Client: The target is an AMP-binding enzyme from Bacillus, possibly just one domain of it.

Target sequence: VKIRGFRIELGEIESRLEMHEDINETIVTVREDEESRPYICAYITANREISLDELKGFLGEKLPDYMIPAYFVKMDKLPLTKNGKVDRKALPEPDRSAGTEAQ

Starting nanobody, numbered sequentially: QVQLVESGGGLVQAGDSLRLSCAASGRTESLGLMGWFRQAPGKERERVASISVSDGSTDYADSVKGRFTISRDNAKRTLYLQMNTLKPEDTAVYYCAALSRNFNEYWGQGTQVTVSS

Backbone model:
Amino acid sequence: VKIRGFRIELGEIESRLEMHEDINETIVTVREDEESRPYICAYITANREISLDELKGFLGEKLPDYMIPAYFVKMDKLPLTKNGKVDRKALPEPDRSAGTEAQ
Amino acid sequence: QVQLVESGGGLVQAGDSLRLSCAASGRTESLGLMGWFRQAPGKERERVASISVSDGSTDYADSVKGRFTISRDNAKRTLYLQMNTLKPEDTAVYYCAALSRNFNEYWGQGTQVTVSS
């Protein structure tokens, strides 16, 4: 994905999340806020509740800081299309009041 | 406020090397990515190379892989582009650019690189 001309590989975020033993499925998207500013949002399914601190710490061990998602949305299951692929249009908006992105 | 100032451009012959510098000043601690872009006459601006501020990982356009090297000196807040084996098609205005962790963008004014055959 290109953000402001820079290439940002969302798949690296997904791959790192899927290495977590308690995370089953992930999808990572770029959304825009009300001011058209981009942000990264991660959607996950997991075997247990995983805190935001644990998620950000796990990602920060291997990923540069600009790749840490601003928001995480925990779901019971990812919505699927008829073809069995994740239905991106059915992904909920994150609760941005719960985000912890500094700066 | 981040200011970026490029230097090191010029006229060289094909096969030569050239090193570009970009001095960063201001609130540089918020930056997540830095990079070099170029724009040739009549073409759109294209990404040349980028580097992560936090871990130094790099990414290159296919057209420059193996010839160009991006690097950064954290102490001096300076971004470099080492350009080896220059070709006439590398002729362009080269821009230093930065992206904050919140994806705000900053640009230098550019430095001309001209490679004659």

Consultant: Every structure and binding effect here is a computed prediction, not a measurement.

Client: The binder's D55, in CDR2, rests on target P64, and its E105, in CDR3, on target R4. Does D55N+E105G improve binding, or is it a liability?

Consultant: It improves predicted binding and becomes the parent. N55 keeps the P64 contact, G105 only grazes R4, and the binder's L33 and F103 lose touch with target I8. A neutral amide may suit the nonpolar proline better than a charge does, but neither substitution is tested alone.

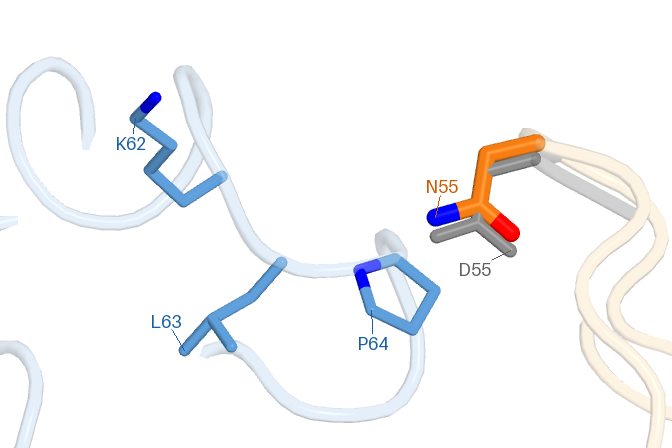
D55N beside target K62, L63 and P64, with old side chains gray, new ones orange and target residues blue. Each close-up shows one of several predicted models, with close polar atoms joined by dashes; the discussion ignores those that don't recur across predictions.

Client: In CDR3, L99 lies against target R4 and F6, while R101 forms a salt bridge with target D65. What does L99Y+R101Y do to the interaction?

Consultant: It loosens the predicted interaction greatly, leaving no reliable pose. Tyrosine cannot replace the salt bridge, and a ring at 99 may crowd F6.

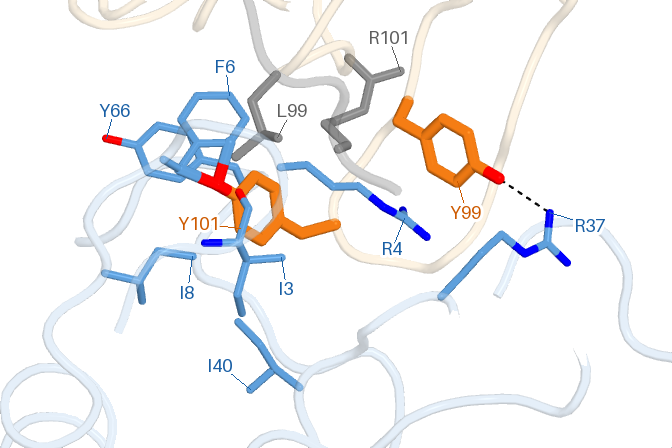
L99Y+R101Y with target R4, F6 and Y66 among the residues drawn.

Client: The binder's A97 and L99 both touch target F6. Does A97L+L99R hurt or help?

Consultant: It hurts badly, and the model cannot place the binder with confidence. Both side chains grow, perhaps taking room F6 needs, and arginine brings positive charge near target R4.

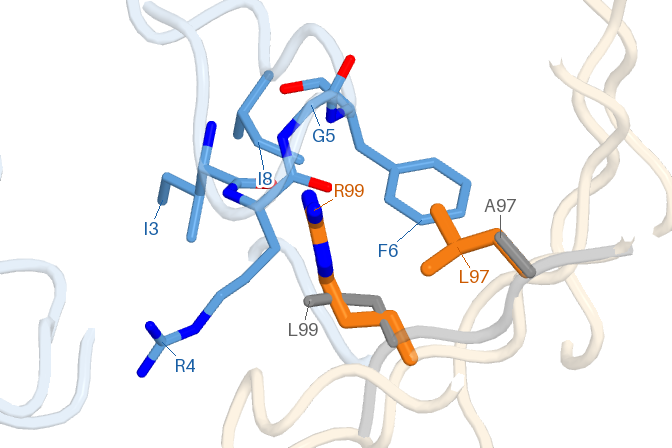
A97L+L99R laid onto the parent's pose, near target R4, G5 and F6.

Client: In CDR2, S50 meets target F6 and S52 meets target P64. Is S50D+S52A an improvement or a liability?

Consultant: A predicted improvement, so this is the new parent. D50 still touches F6, while A52 reaches target Y66 as well as P64. A small nonpolar side chain plausibly suits those two rings. The contacts show no particular advantage for aspartate.

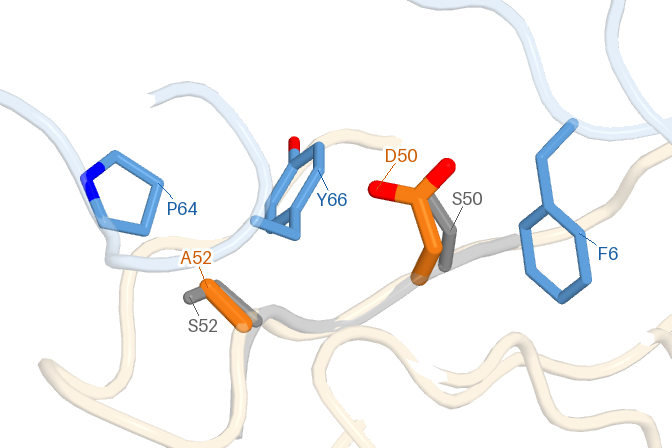
S50D+S52A with target F6, P64 and Y66.

Client: L99 sits against target R4 and F6, and the binder's S100 has no steady contact. Say what L99I+S100A does to the interaction.

Consultant: The modelled interaction loosens, so the parent stays. I99 touches the same residues and A100 remains free, so the contacts don't explain it. Branching nearer the backbone at 99, or losing the hydroxyl at 100, might alter the loop.

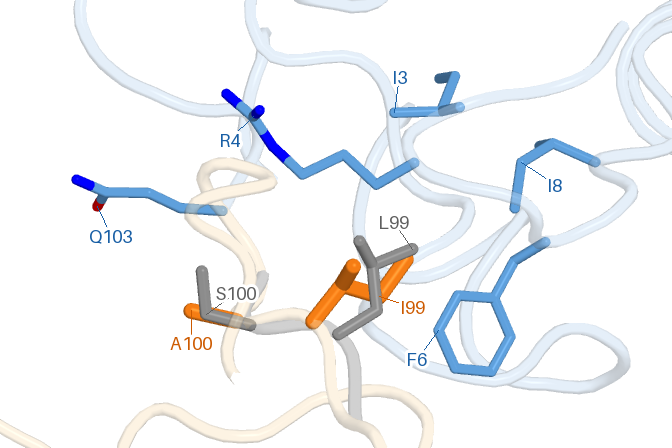
L99I+S100A near target R4, F6 and Q103.

Client: S54, in CDR2, touches target D65 and hydrogen-bonds to its backbone. Does S54T+L99F, which also replaces the leucine beside target F6, hurt or help?

Consultant: It hurts predicted binding severely, with no dependable pose. Threonine retains a hydroxyl, so the bulkier ring at 99 is the likelier cause, though the added methyl at 54 could matter.

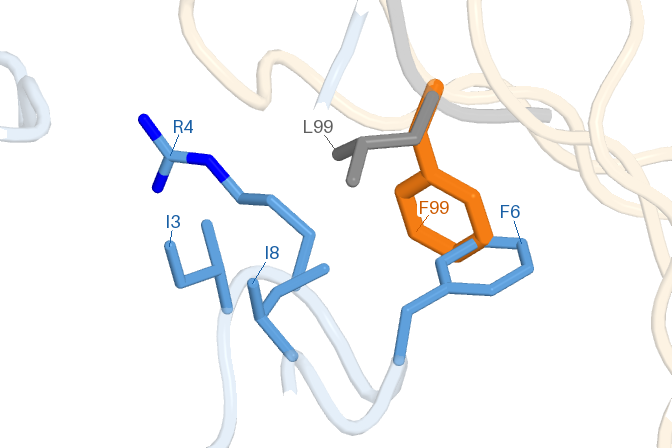
L99F overlaid on the parent's pose, with target I3, R4, F6 and I8.

Client: A52 contacts target P64 and Y66, and L99 contacts target R4 and F6. Does A52S+L99Q improve binding, or is it a liability?

Consultant: It's a major predicted liability, and no convincing complex emerges. Both positions turn polar, which probably suits the target's rings poorly. Glutamine is close to leucine in size, so bulk alone is unlikely to explain the preference at 99.

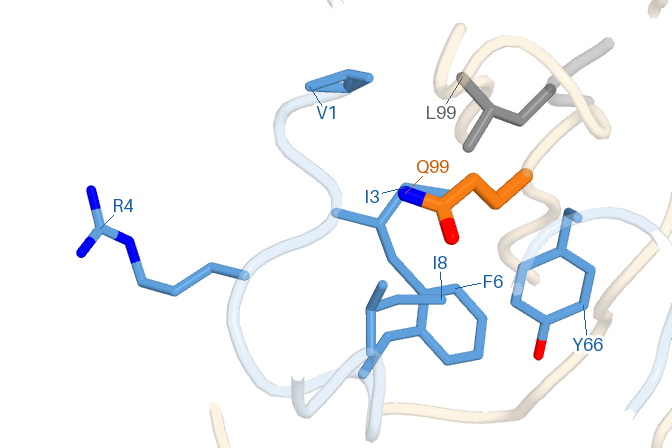
L99Q with nearby target residues, including R4, F6 and Y66.

Client: N55 touches target P64. F103, in CDR3, nestles against target I3, P38, Y39 and I40, with a backbone hydrogen bond to R4. What does N55S+F103Y do?

Consultant: It loosens the computed interaction. Y103 keeps those contacts and adds a hydrogen bond to the backbone of target Y66, but S55 hardly reaches P64. The lost packing, or the cost of burying a hydroxyl, may outweigh the new bond.

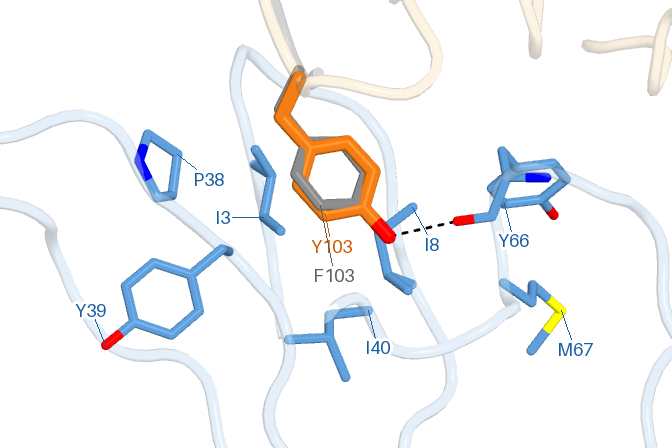
F103Y among target I3, P38, Y39, I40 and Y66.

Client: S54 bonds to the backbone of target D65, and S100 has no regular partner. Say whether S54F+S100Y hurts or helps.

Consultant: It hurts heavily in the prediction, and the pose becomes uncertain. Phenylalanine cannot make serine's side-chain hydrogen bond, and either new ring might be too large.

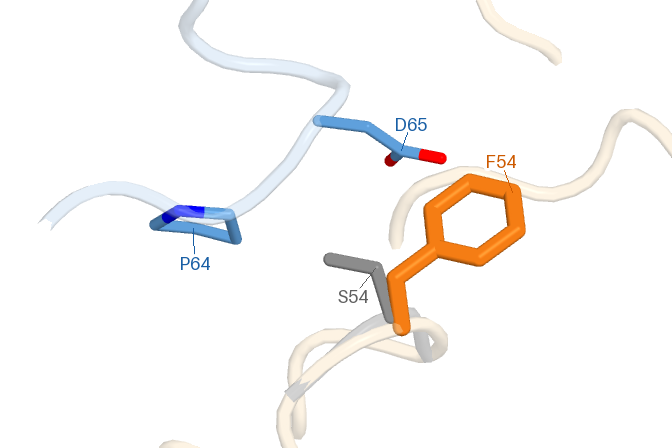
S54F placed on the parent's pose beside target P64 and D65.

Client: A52 lies on target P64 and Y66, and F103 in the pocket around target I3 and I40. Is A52S+F103Y an improvement or a liability?

Consultant: A predicted liability. S52 only brushes P64 and Y66, while Y103 keeps its pocket contacts and again bonds to the Y66 backbone. Both tyrosine designs also lose CDR2 packing, so tyrosine's own effect is unresolved.

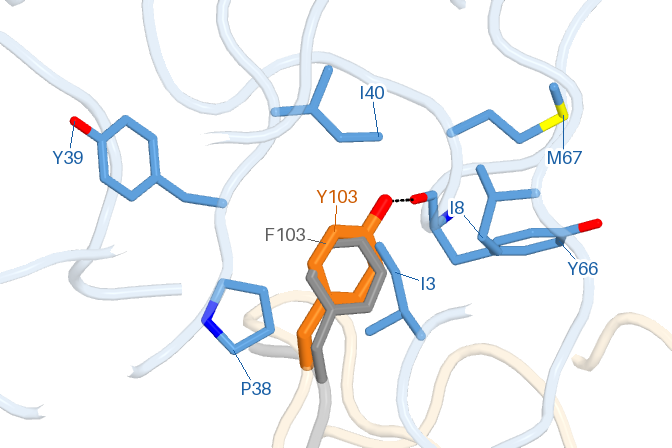
F103Y with target I3, P38, Y39, I40 and Y66 around it.

Client: S30, in CDR1, grazes target Q103, and S100 holds no lasting contact. What does S30W+S100H do to the interaction?

Consultant: The predicted interaction loosens sharply, without a trustworthy pose. The slim original contacts don't account for that. Large rings may disturb the shapes of these loops.

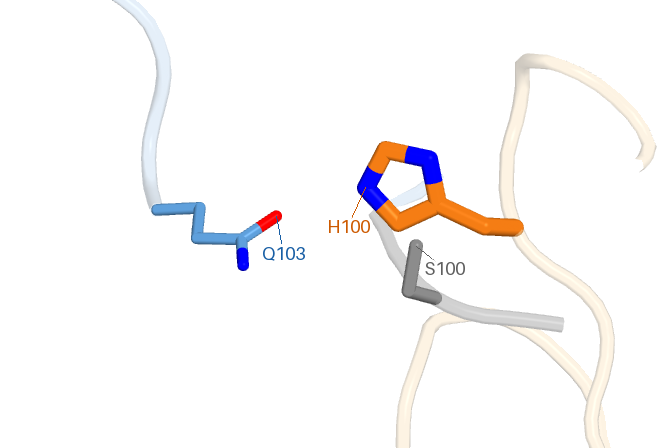
S100H superimposed on the parent's pose near target Q103.

Client: Close to the uncommitted S100, the binder's N102 lightly touches target P38, E101 and Q103. Does S100T+N102D hurt or help?

Consultant: Neither; predicted binding is about the same, and the parent stays. T100 has no steady contact, and D102 brushes only P38. These peripheral positions seem to tolerate modest changes.

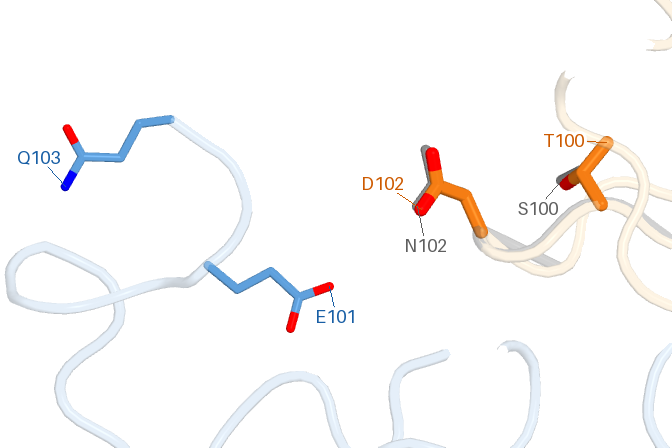
S100T+N102D with target E101 and Q103.

Client: L99 adjoins target R4 and F6, and F103 fills the pocket lined by target I3, P38, Y39 and I40. Does L99W+F103I improve binding, or is it a liability?

Consultant: It's a severe liability in the model, which finds no secure placement. Tryptophan may overfill one site while isoleucine underfills the other.

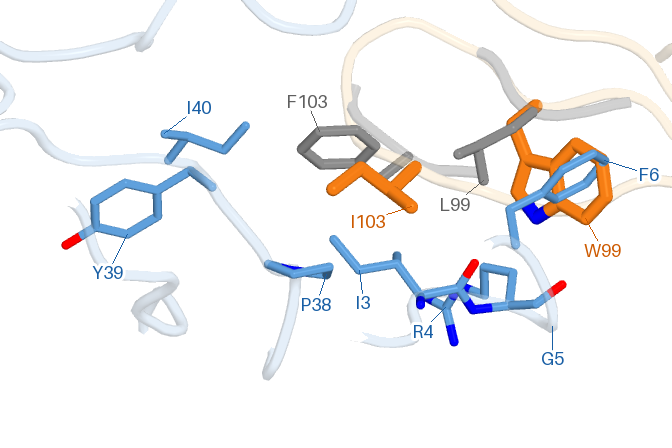
L99W+F103I laid onto the parent's pose, with target R4, F6, P38 and I40 among those drawn.

Client: The binder's G35, in CDR1, just reaches target F6, and its G105 just reaches target R4. Say what G35E+G105K does.

Consultant: It greatly loosens the modelled interaction and leaves the pose unsettled. Glutamate may force bulk and charge against F6, and lysine could repel R4.

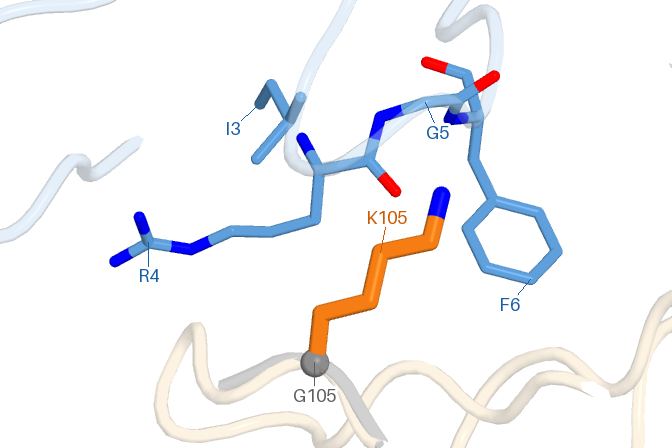
G105K set on the parent's pose near target I3, R4, G5 and F6.

Client: In CDR1, G32 skims target D65 and Y66, and L33 leans on target F6 and Y66. Does G32N+L33F hurt or help?

Consultant: It hurts predicted binding greatly, with no credible pose. Phenylalanine may not fit between the target's rings, or the loop may need glycine's flexibility.

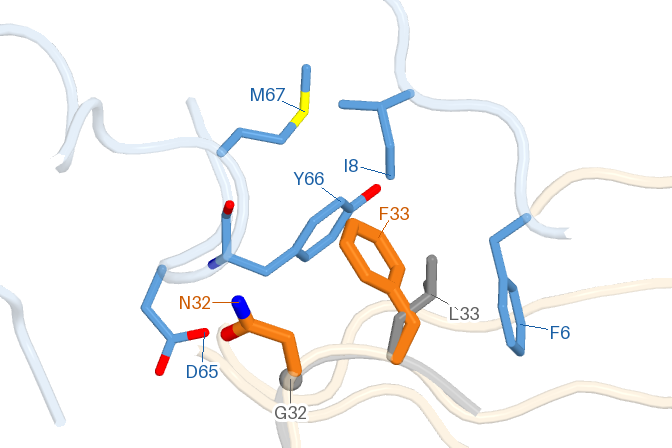
G32N+L33F overlaid on the parent's pose beside target F6, D65 and Y66.

Client: L33 touches those rings, and G105 has slight contact with target R4. Is L33F+G105N an improvement or a liability?

Consultant: A large predicted liability, again without a dependable pose. Two such results with different partners cast suspicion on L33F, though neither isolates it.

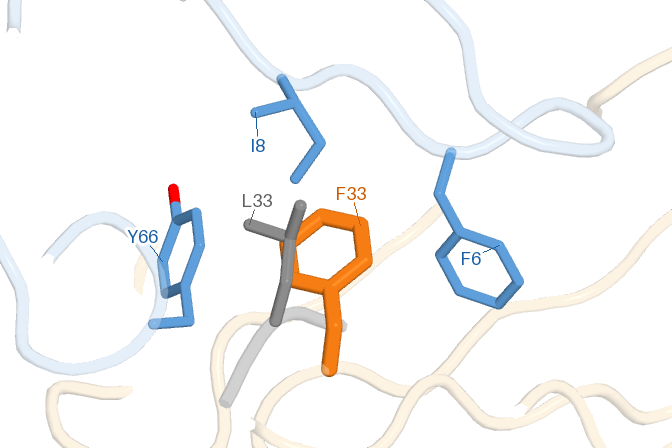
L33F with target F6, I8 and Y66.

Client: M34, in CDR1, grazes target F6, and N55 rests on target P64. What does M34F+N55V do to the interaction?

Consultant: It loosens the predicted interaction. F34 still only grazes F6 and V55 keeps P64, but the binder's A52 loses target Y66. Either substitution might nudge CDR2 out of position.

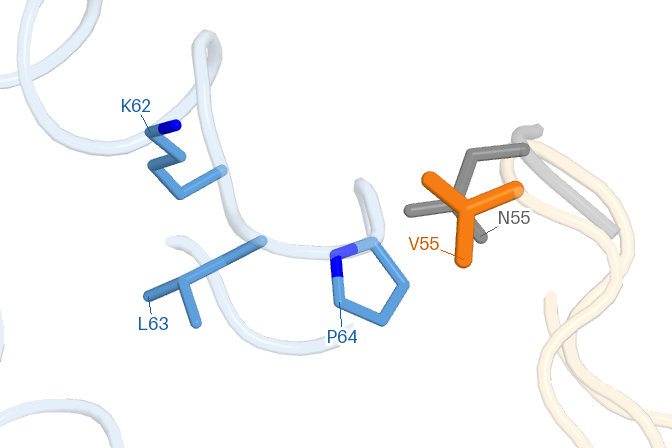
N55V beside target K62, L63 and P64.

Client: Which design comes out best overall?

Consultant: The one carrying S50D+S52A+D55N+E105G. Its predicted binding is far better than the starting nanobody's, with moderate confidence in the interface.

Its sequence is: QVQLVESGGGLVQAGDSLRLSCAASGRTESLGLMGWFRQAPGKERERVADIAVSNGSTDYADSVKGRFTISRDNAKRTLYLQMNTLKPEDTAVYYCAALSRNFNGYWGQGTQVTVSS

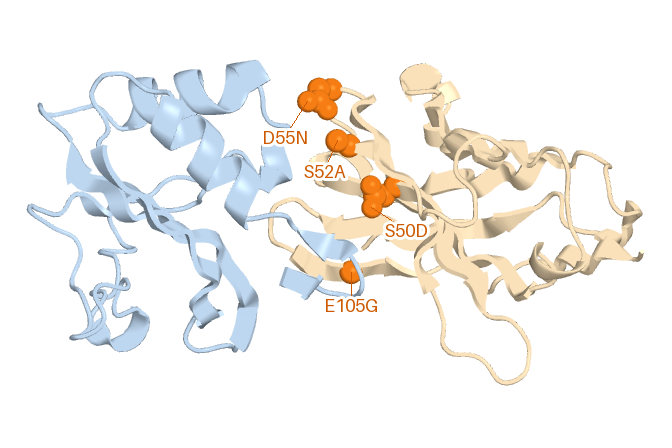
The whole final complex, with the target pale blue, the binder pale orange and side chains that differ from the start as orange spheres.

Client: What does this target want from a binder?

Consultant: The predictions favor a close, largely nonpolar fit around target F6, supplied by the binder's L33, framework F37, A97 and L99, with D50 alongside. Every design replacing L99 fares worse, even with isoleucine. The binder's F103 offers an aromatic ring to target I3, P38, Y39 and I40, and a backbone hydrogen bond to R4.

Along target P64 to Y66, the predictions favor small, nonpolar A52, neutral N55, the hydroxyl of S54 for the D65 backbone, and positive R101 for the D65 side chain. They disfavor extra bulk or positive charge around target F6 and R4, large rings in place of the binder's serines at 30, 54 and 100, and weaker packing on P64 and Y66. Because substitutions come in pairs, each single-position preference remains an inference.